# Design review: a nanobody against a bacterial RidA family protein

The target was a bacterial protein of the RidA family, possibly a single domain of it.

Target sequence: MSQAVRIGRQVYLSGQVALDERGEKVGPGDAEAQVRQIFRNIERLLEQAGAGLEDVALLTCYLTDAAHFPAYSAVKKEIFPGEAPAGTTVIVAGLLDPHFLLEVEVVASLD

The site spanned helical stretches around target Glu43, Glu54 and Ile79, together with the loop from Phe80 to Pro85. It mixed acidic side chains with nonpolar ones.

Starting nanobody: DVQLQASGGGSVQAGGSLRLSCVASQNISNFFALGWYRQVPGSQRERVALISGTWINYAGSVEGRFTISRDNAKNSIYLQMNNLKPEDSAVYYCRARSSGSYWGQGTQVTVSS

Here is the predicted structure of the unmutated complex.
Amino acid sequence: MSQAVRIGRQVYLSGQVALDERGEKVGPGDAEAQVRQIFRNIERLLEQAGAGLEDVALLTCYLTDAAHFPAYSAVKKEIFPGEAPAGTTVIVAGLLDPHFLLEVEVVASLD
Amino acid sequence: DVQLQASGGGSVQAGGSLRLSCVASQNISNFFALGWYRQVPGSQRERVALISGTWINYAGSVEGRFTISRDNAKNSIYLQMNNLKPEDSAVYYCRARSSGSYWGQGTQVTVSS
Repeated sequence: MSQAVRIGRQVYLSGQVALDERGEKVGPGDAEAQVRQIFRNIERLLEQAGAGLEDVALLTCYLTDAAHFPAYSAVKKEIFPGEAPAGTTVIVAGLLDPHFLLEVEVVASLD
Repeated sequence: DVQLQASGGGSVQAGGSLRLSCVASQNISNFFALGWYRQVPGSQRERVALISGTWINYAGSVEGRFTISRDNAKNSIYLQMNNLKPEDSAVYYCRARSSGSYWGQGTQVTVSS
């Protein structure tokens, strides 16, 4: 399964979870650590596709519990201060692996 | 309506330094990303440096030589360019990103051997 797909000027990332570049799970029970790893994964995948964080158009965040939102919001504000990209945040019944507290999906545009 | 005005370009010998400035018409804290790009005629514009919040990124070809910074009080973004090489010659553009993407007019940098 592709982690990133570029079609013309748009880049679509598969939903990112807190796995590091070696595929190891990061931050058990630690929402902030998981969010930071997720955004490092997003940055890396965007760069591989010829884009960057400056090109993010839409962030969709899937939380397993509302209690994790403050961590997501704080790290997102650290990366995207001011008028941030468009975003959706929802609470879901669960993710496929219960280790992951959240998942983030990204659409970016090179223009 | 957002306007960006880049300046500080010029001619310099290899090994020299230049400092580019970009003044925004709005408070730069309103933008989630601020960056510098460069373009050589006939080539695509390439990103040189980026600030996104506290995350900073450089093109590999300039890492260790260029430093991006900001001064919110002056609504300004800077690019300190040290140890300049002839391949750094280009028109440099600043960019600010929010819901839209805004570009400066660019400033020419010419590095002679």

The binder had 113 residues, numbered here sequentially rather than by an antibody scheme, and initially had no reliable placement on the target. All structures and binding effects below were computed predictions, not measurements.

## Round 1: T54Y+S98G

Per the model, T54Y+S98G probably boosted affinity over the starting design. The nanobody now took up a defined position, although its Tyr54 in CDR2 made no consistent target contact and its Gly98 in CDR3 only grazed target Glu83. These contacts did not explain the gain, and neither edit could be credited alone. Both were carried forward as the running best.

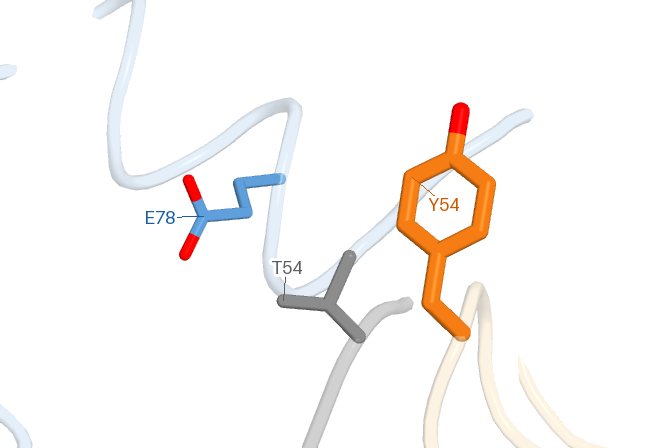
T54Y near target Glu78, with the old side chain in gray, the new one in orange and the target in blue. Throughout, dashed lines are the polar contacts of just the one model drawn; a bond that most other predictions lack is treated as absent in the text.

## Round 2: F32Y

The F32Y variant's predicted affinity decreased sharply. Binder Phe32, in CDR1, had nestled against target Glu54, Phe80, Pro81, Ala84 and Pro85. With tyrosine there, the nanobody could no longer be placed reliably, suggesting that this largely nonpolar patch accommodated the added hydroxyl poorly. Phe32 stayed.

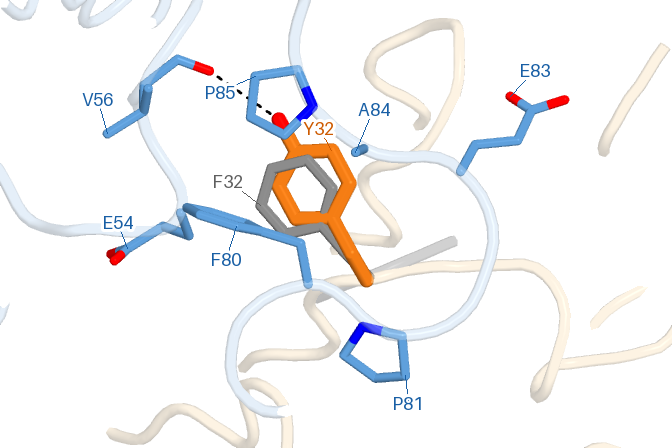
F32Y among target Glu54, Val56, Phe80, Pro81, Ala84 and Pro85.

## Round 3: F32M+S99N

The F32M+S99N variant's modelled affinity probably sank far below the running best. The edits replaced the binder's Phe32 ring with a flexible chain and altered CDR3 Ser99, which had hydrogen-bonded to target Glu83 through both backbone and side chain. No dependable complex emerged. Either edit could have been responsible, and both were dropped.

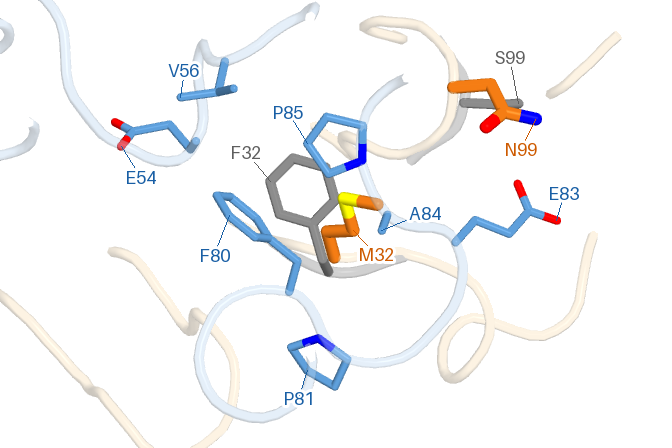
F32M+S99N laid onto the earlier design's pose, near target Glu54, Phe80, Glu83 and Pro85.

## Round 4: R97F

With R97F, binding was expected to decrease greatly relative to the running best. Binder Arg97, in CDR3, had donated hydrogen bonds to the backbone of target Glu54 and Val56. A phenylalanine side chain has no such donors, which plausibly explained why the nanobody's position became uncertain. Arg97 was retained.

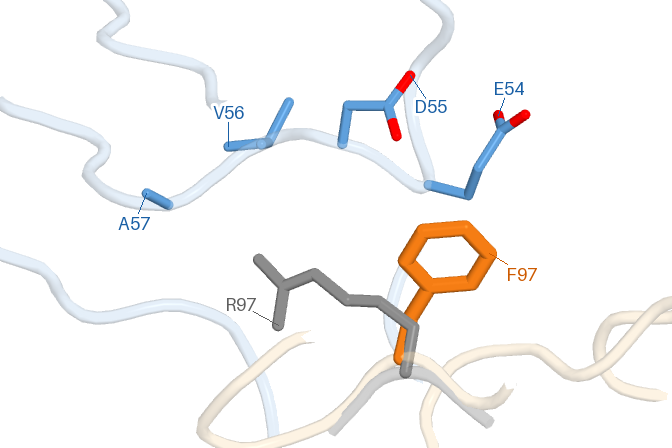
R97F laid onto the earlier design's pose, beside target Glu54, Asp55, Val56 and Ala57.

## Round 5: F32E+W55Y

Per the model, F32E+W55Y probably lowered affinity by a wide margin, and it left no convincing bound arrangement. Glutamate at binder position 32 would have brought a negative charge to a nonpolar patch flanked by acids, whereas CDR2 Trp55 had only brushed target Ile79. F32E therefore seemed the likelier cause, though the pairing left that unproven. Neither edit was kept.

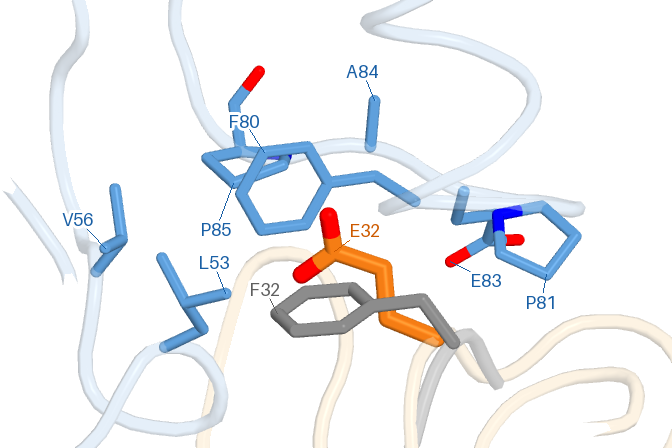
F32E laid onto the earlier design's pose, among target Leu53, Val56, Phe80, Glu83 and Pro85.

## Round 6: N57K

The N57K variant's predicted affinity increased. Binder Asn57, in CDR2, had made no lasting contact, while Lys57 formed salt bridges with target Glu43 and Glu47. The longer, positively charged side chain apparently suited these acids, which lay about a helical turn apart. N57K joined the running best.

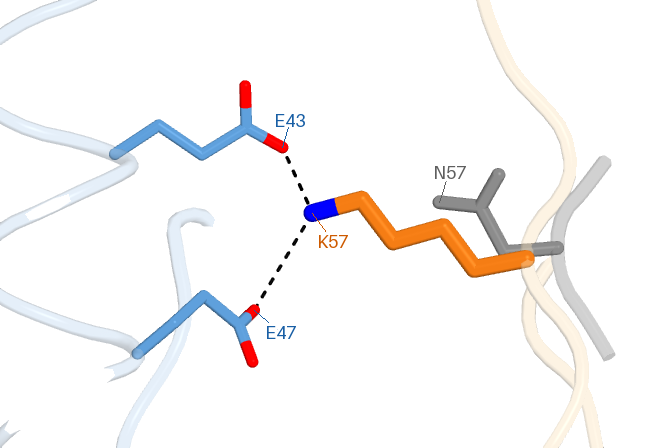
N57K with target Glu43 and Glu47.

## Round 7: F32Y

On the Lys57 background, the F32Y variant's computed affinity probably fell far below the running best. Binder Phe32 had held its earlier packing, plus a main-chain hydrogen bond with the backbone of target Pro81. Tyrosine again left the complex poorly defined, so the new lysine evidently could not compensate. The edit was discarded.

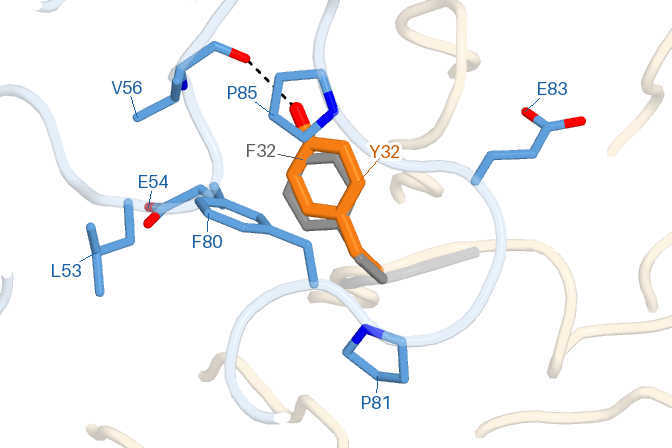
F32Y beside target Leu53, Glu54, Val56, Phe80, Pro81 and Pro85.

## Round 8: S52I

With S52I, binding was expected to increase greatly relative to the running best. Binder Ser52, in CDR2, had scarcely reached target Ile79 and Pro81. Ile52 packed against target Leu53, Glu54 and Ile79, probably covering nonpolar surface that the small, polar serine could not.

The surrounding interface shifted too. Binder Tyr37 gained a hydrogen bond to target Glu54, binder Gly53 bonded backbone to backbone with target Ile79, and binder Trp55 settled against target Glu78. The backbone bond from binder Phe32 to target Pro81 was lost, as was the salt bridge from binder Lys57 to target Glu47. S52I was carried forward.

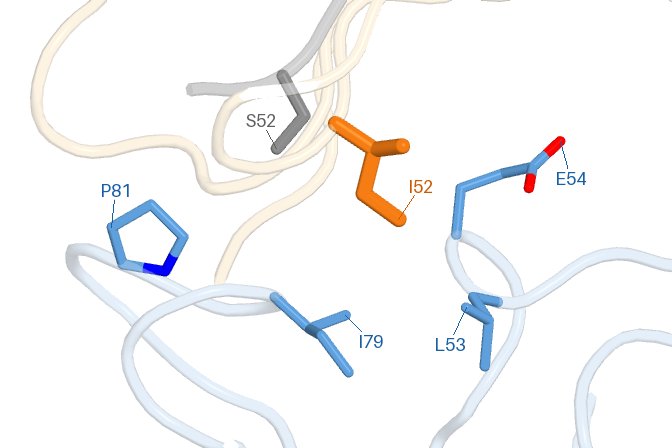
S52I with target Leu53, Glu54, Ile79 and Pro81.

## Round 9: F32Y

Per the model, F32Y on the Ile52 background probably lowered affinity steeply. This time the complex remained defined. Binder Tyr32 hydrogen-bonded to the backbone of target Val56 and lay against Phe80, Pro81, Glu83, Ala84 and Pro85, but no longer against Glu54. Nearby, binder Asn30 lost its backbone hydrogen bond and packing with target Glu83. Satisfying the hydroxyl may have disturbed the fit of CDR1, and Phe32 was kept.

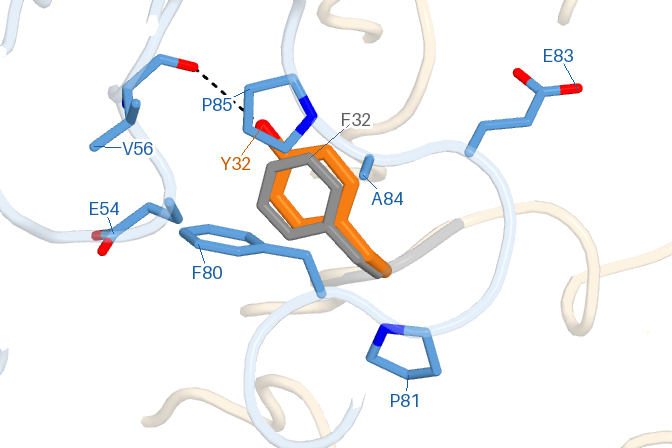
F32Y with target Glu54, Val56, Phe80, Pro81, Glu83, Ala84 and Pro85.

## Round 10: G53R

The G53R variant's predicted affinity decreased substantially. Binder Arg53, in CDR2, formed a salt bridge with target Glu78 and packed against Glu78 and Ile79, but glycine's backbone bond to Ile79 disappeared. Binder Ile52 also lost its packing with target Ile79, and binder Tyr54 and Trp55 lost theirs with target Glu78. The bulky side chain seemingly displaced its neighbours, outweighing the charge match. Gly53 stayed.

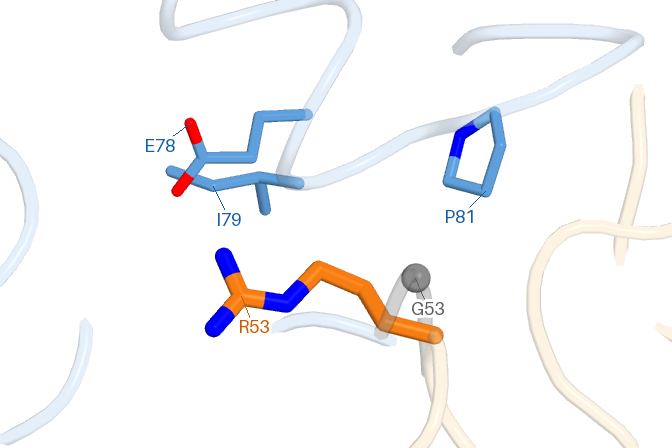
G53R beside target Glu78, Ile79 and Pro81.

## Round 11: F32L

The F32L variant's modelled affinity probably dropped far below the running best. Leucine kept binder position 32 hydrophobic, yet gave no trustworthy placement. The patch between target Glu54 and the Phe80 loop thus appeared to need the size and flat shape of a phenyl ring as well. The edit was not adopted.

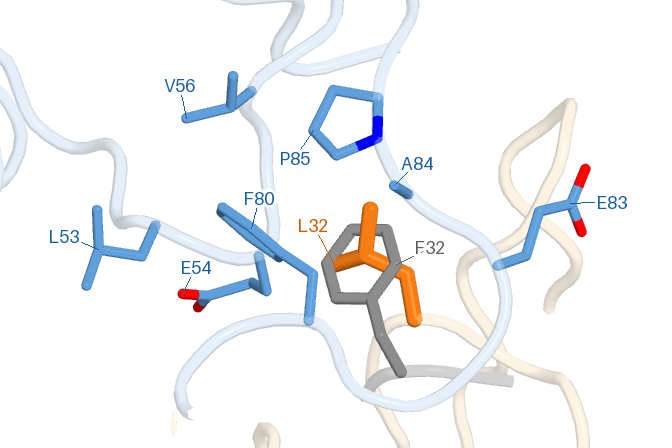
F32L among target Leu53, Glu54, Val56, Phe80, Ala84 and Pro85.

## Round 12: N30D+R97L

With N30D+R97L, binding was expected to weaken severely relative to the running best. Binder Asn30, in CDR1, had packed against target Glu83 and bonded to its backbone, so aspartate risked charge repulsion. Leucine could not reproduce the bonds from binder Arg97 to the backbone of target Glu54 and Val56. No clear binding mode remained, the two effects could not be separated, and both edits were dropped.

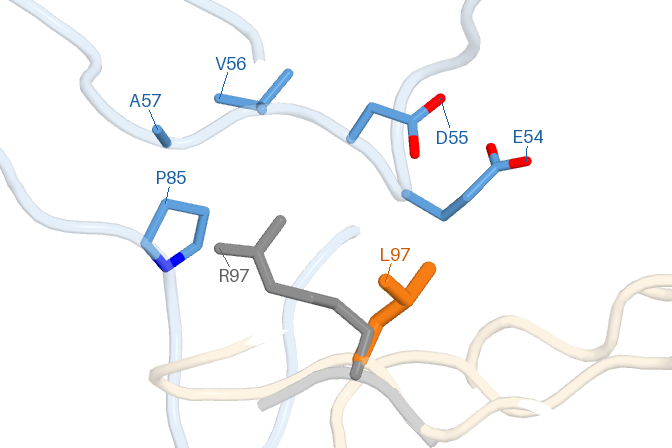
R97L laid onto the earlier design's pose, near target Glu54, Asp55, Val56, Ala57 and Pro85.

## Round 13: I52V

Per the model, I52V probably lowered affinity. One carbon smaller, binder Val52 still packed against target Leu53 but no longer against Glu54 or Ile79. Binder Arg47 lost its packing with target Glu54, binder Trp55 traded target Glu78 for Leu53, and binder Ser99 gained packing with target Glu83. Isoleucine's extra reach seemed to matter more than these new contacts, and it was retained.

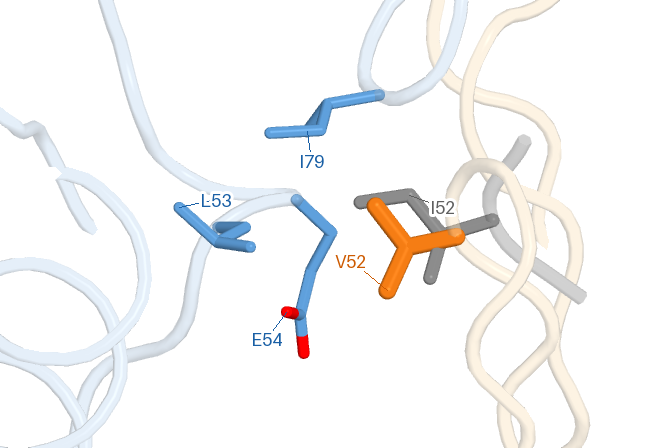
I52V with target Leu53, Glu54 and Ile79.

## Round 14: F31T+R97K

The F31T+R97K variant's predicted affinity decreased. Binder position 31, in CDR1, only skimmed target Pro81 with either side chain. Binder Lys97 kept the positive charge but hardly met target Glu54 and Val56, losing arginine's hydrogen bonds. Elsewhere, binder Phe32 gained packing with target Glu83, and binder Tyr54 and Trp55 gained hydrogen bonds with target Glu78. Losing the guanidinium group was a plausible cause, though F31T could not be excluded. Neither edit was kept.

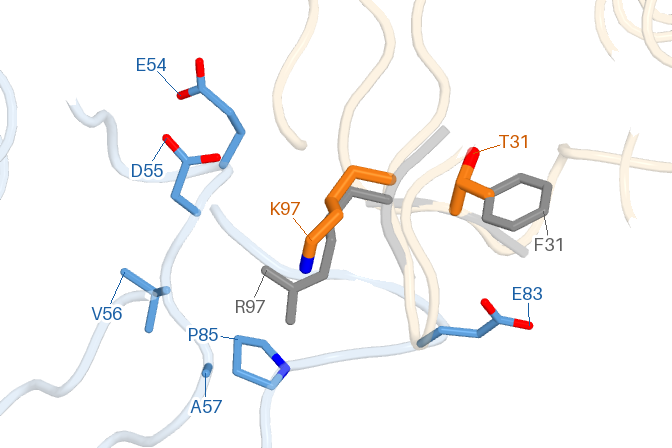
F31T+R97K with target Glu54, Asp55, Val56, Ala57, Glu83 and Pro85.

## Round 15: Y54N+S99R

The Y54N+S99R variant's computed affinity probably rose above the running best. Binder Asn54 made only glancing contact with target Glu78, where tyrosine had packed. Binder Arg99 kept the backbone hydrogen bond to target Glu83 and replaced serine's side-chain bond with packing. Extra positive charge near this acidic loop may have helped, but no salt bridge appeared there and neither edit was tried alone. Both were carried forward.

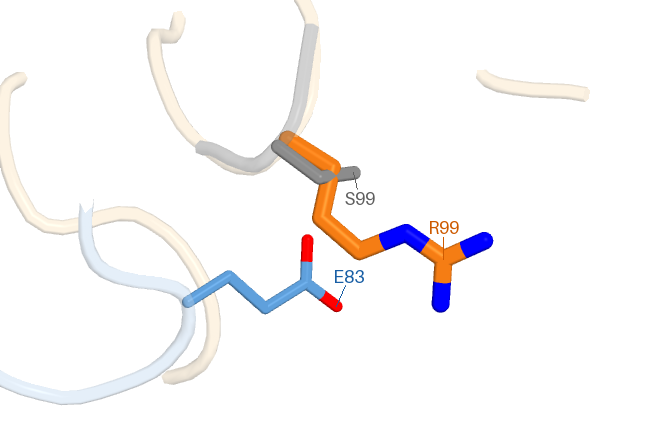
S99R beside target Glu83.

## Round 16: L50R+R97Y

With L50R+R97Y, binding was expected to fall far below the running best. Binder Leu50, in CDR2, had rested against target Glu54, while binder Arg97 had bonded to the backbone of target Glu54 and Val56. Replacing both left the nanobody without a credible placement, perhaps because the fit around that glutamate was disrupted. Neither edit could be singled out, and both were discarded.

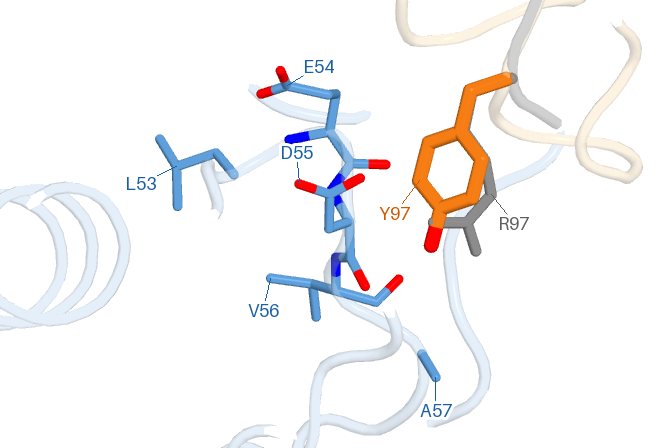
R97Y laid onto the earlier design's pose, beside target Leu53, Glu54, Asp55, Val56 and Ala57.

## The resulting design: S52I+T54N+N57K+S98G+S99R

The overall best came from round 15. It had a confidently modelled interface and was predicted to bind far better than the starting nanobody.

Final sequence: DVQLQASGGGSVQAGGSLRLSCVASQNISNFFALGWYRQVPGSQRERVALIIGNWIKYAGSVEGRFTISRDNAKNSIYLQMNNLKPEDSAVYYCRARGRGSYWGQGTQVTVSS

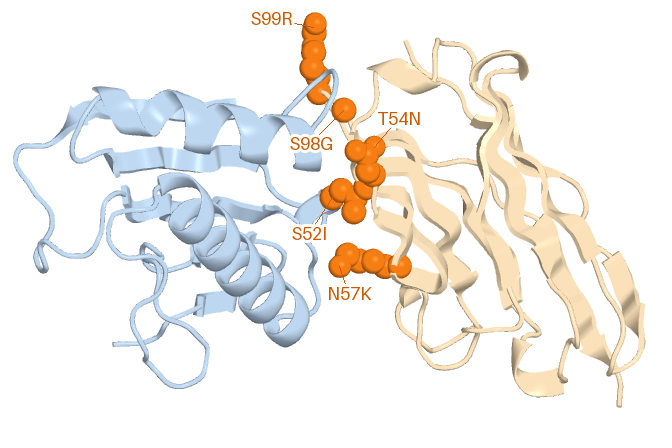
The final complex, with the target in pale blue, the binder in pale orange and side chains that differ from the start as orange spheres.

## What this target wants from a binder

The predictions favored a closely fitted nonpolar core. Binder Phe32 lay between target Glu54 and the Phe80 loop, and binder Ile52 covered target Leu53, Glu54 and Ile79. Glycine at binder position 53 allowed a backbone bond to target Ile79, while binder Trp55 packed against target Glu78 and Ile79.

Around that core, they favored hydrogen-bond donors and positive charges. Binder Arg97 held the target backbone at Glu54 and Val56, binder Lys57 paired with target Glu43, and binder Asn30 and Arg99 engaged target Glu83. Target Glu54 was a hub, also contacted by binder Ala33, Leu50 and the framework residues Tyr37 and Arg47. Salt bridges linked binder Arg47 to target Glu47 and Glu54, and binder Arg95 to target Asp55, although neither arginine was varied.

The predictions argued against replacing binder Phe32, even with tyrosine or leucine, shortening Ile52, or putting arginine in place of Gly53. Every variant lacking Arg97 also fared worse, though only R97F isolated that position. Added positive charge appeared useful only where it left the core packing and backbone hydrogen bonds intact.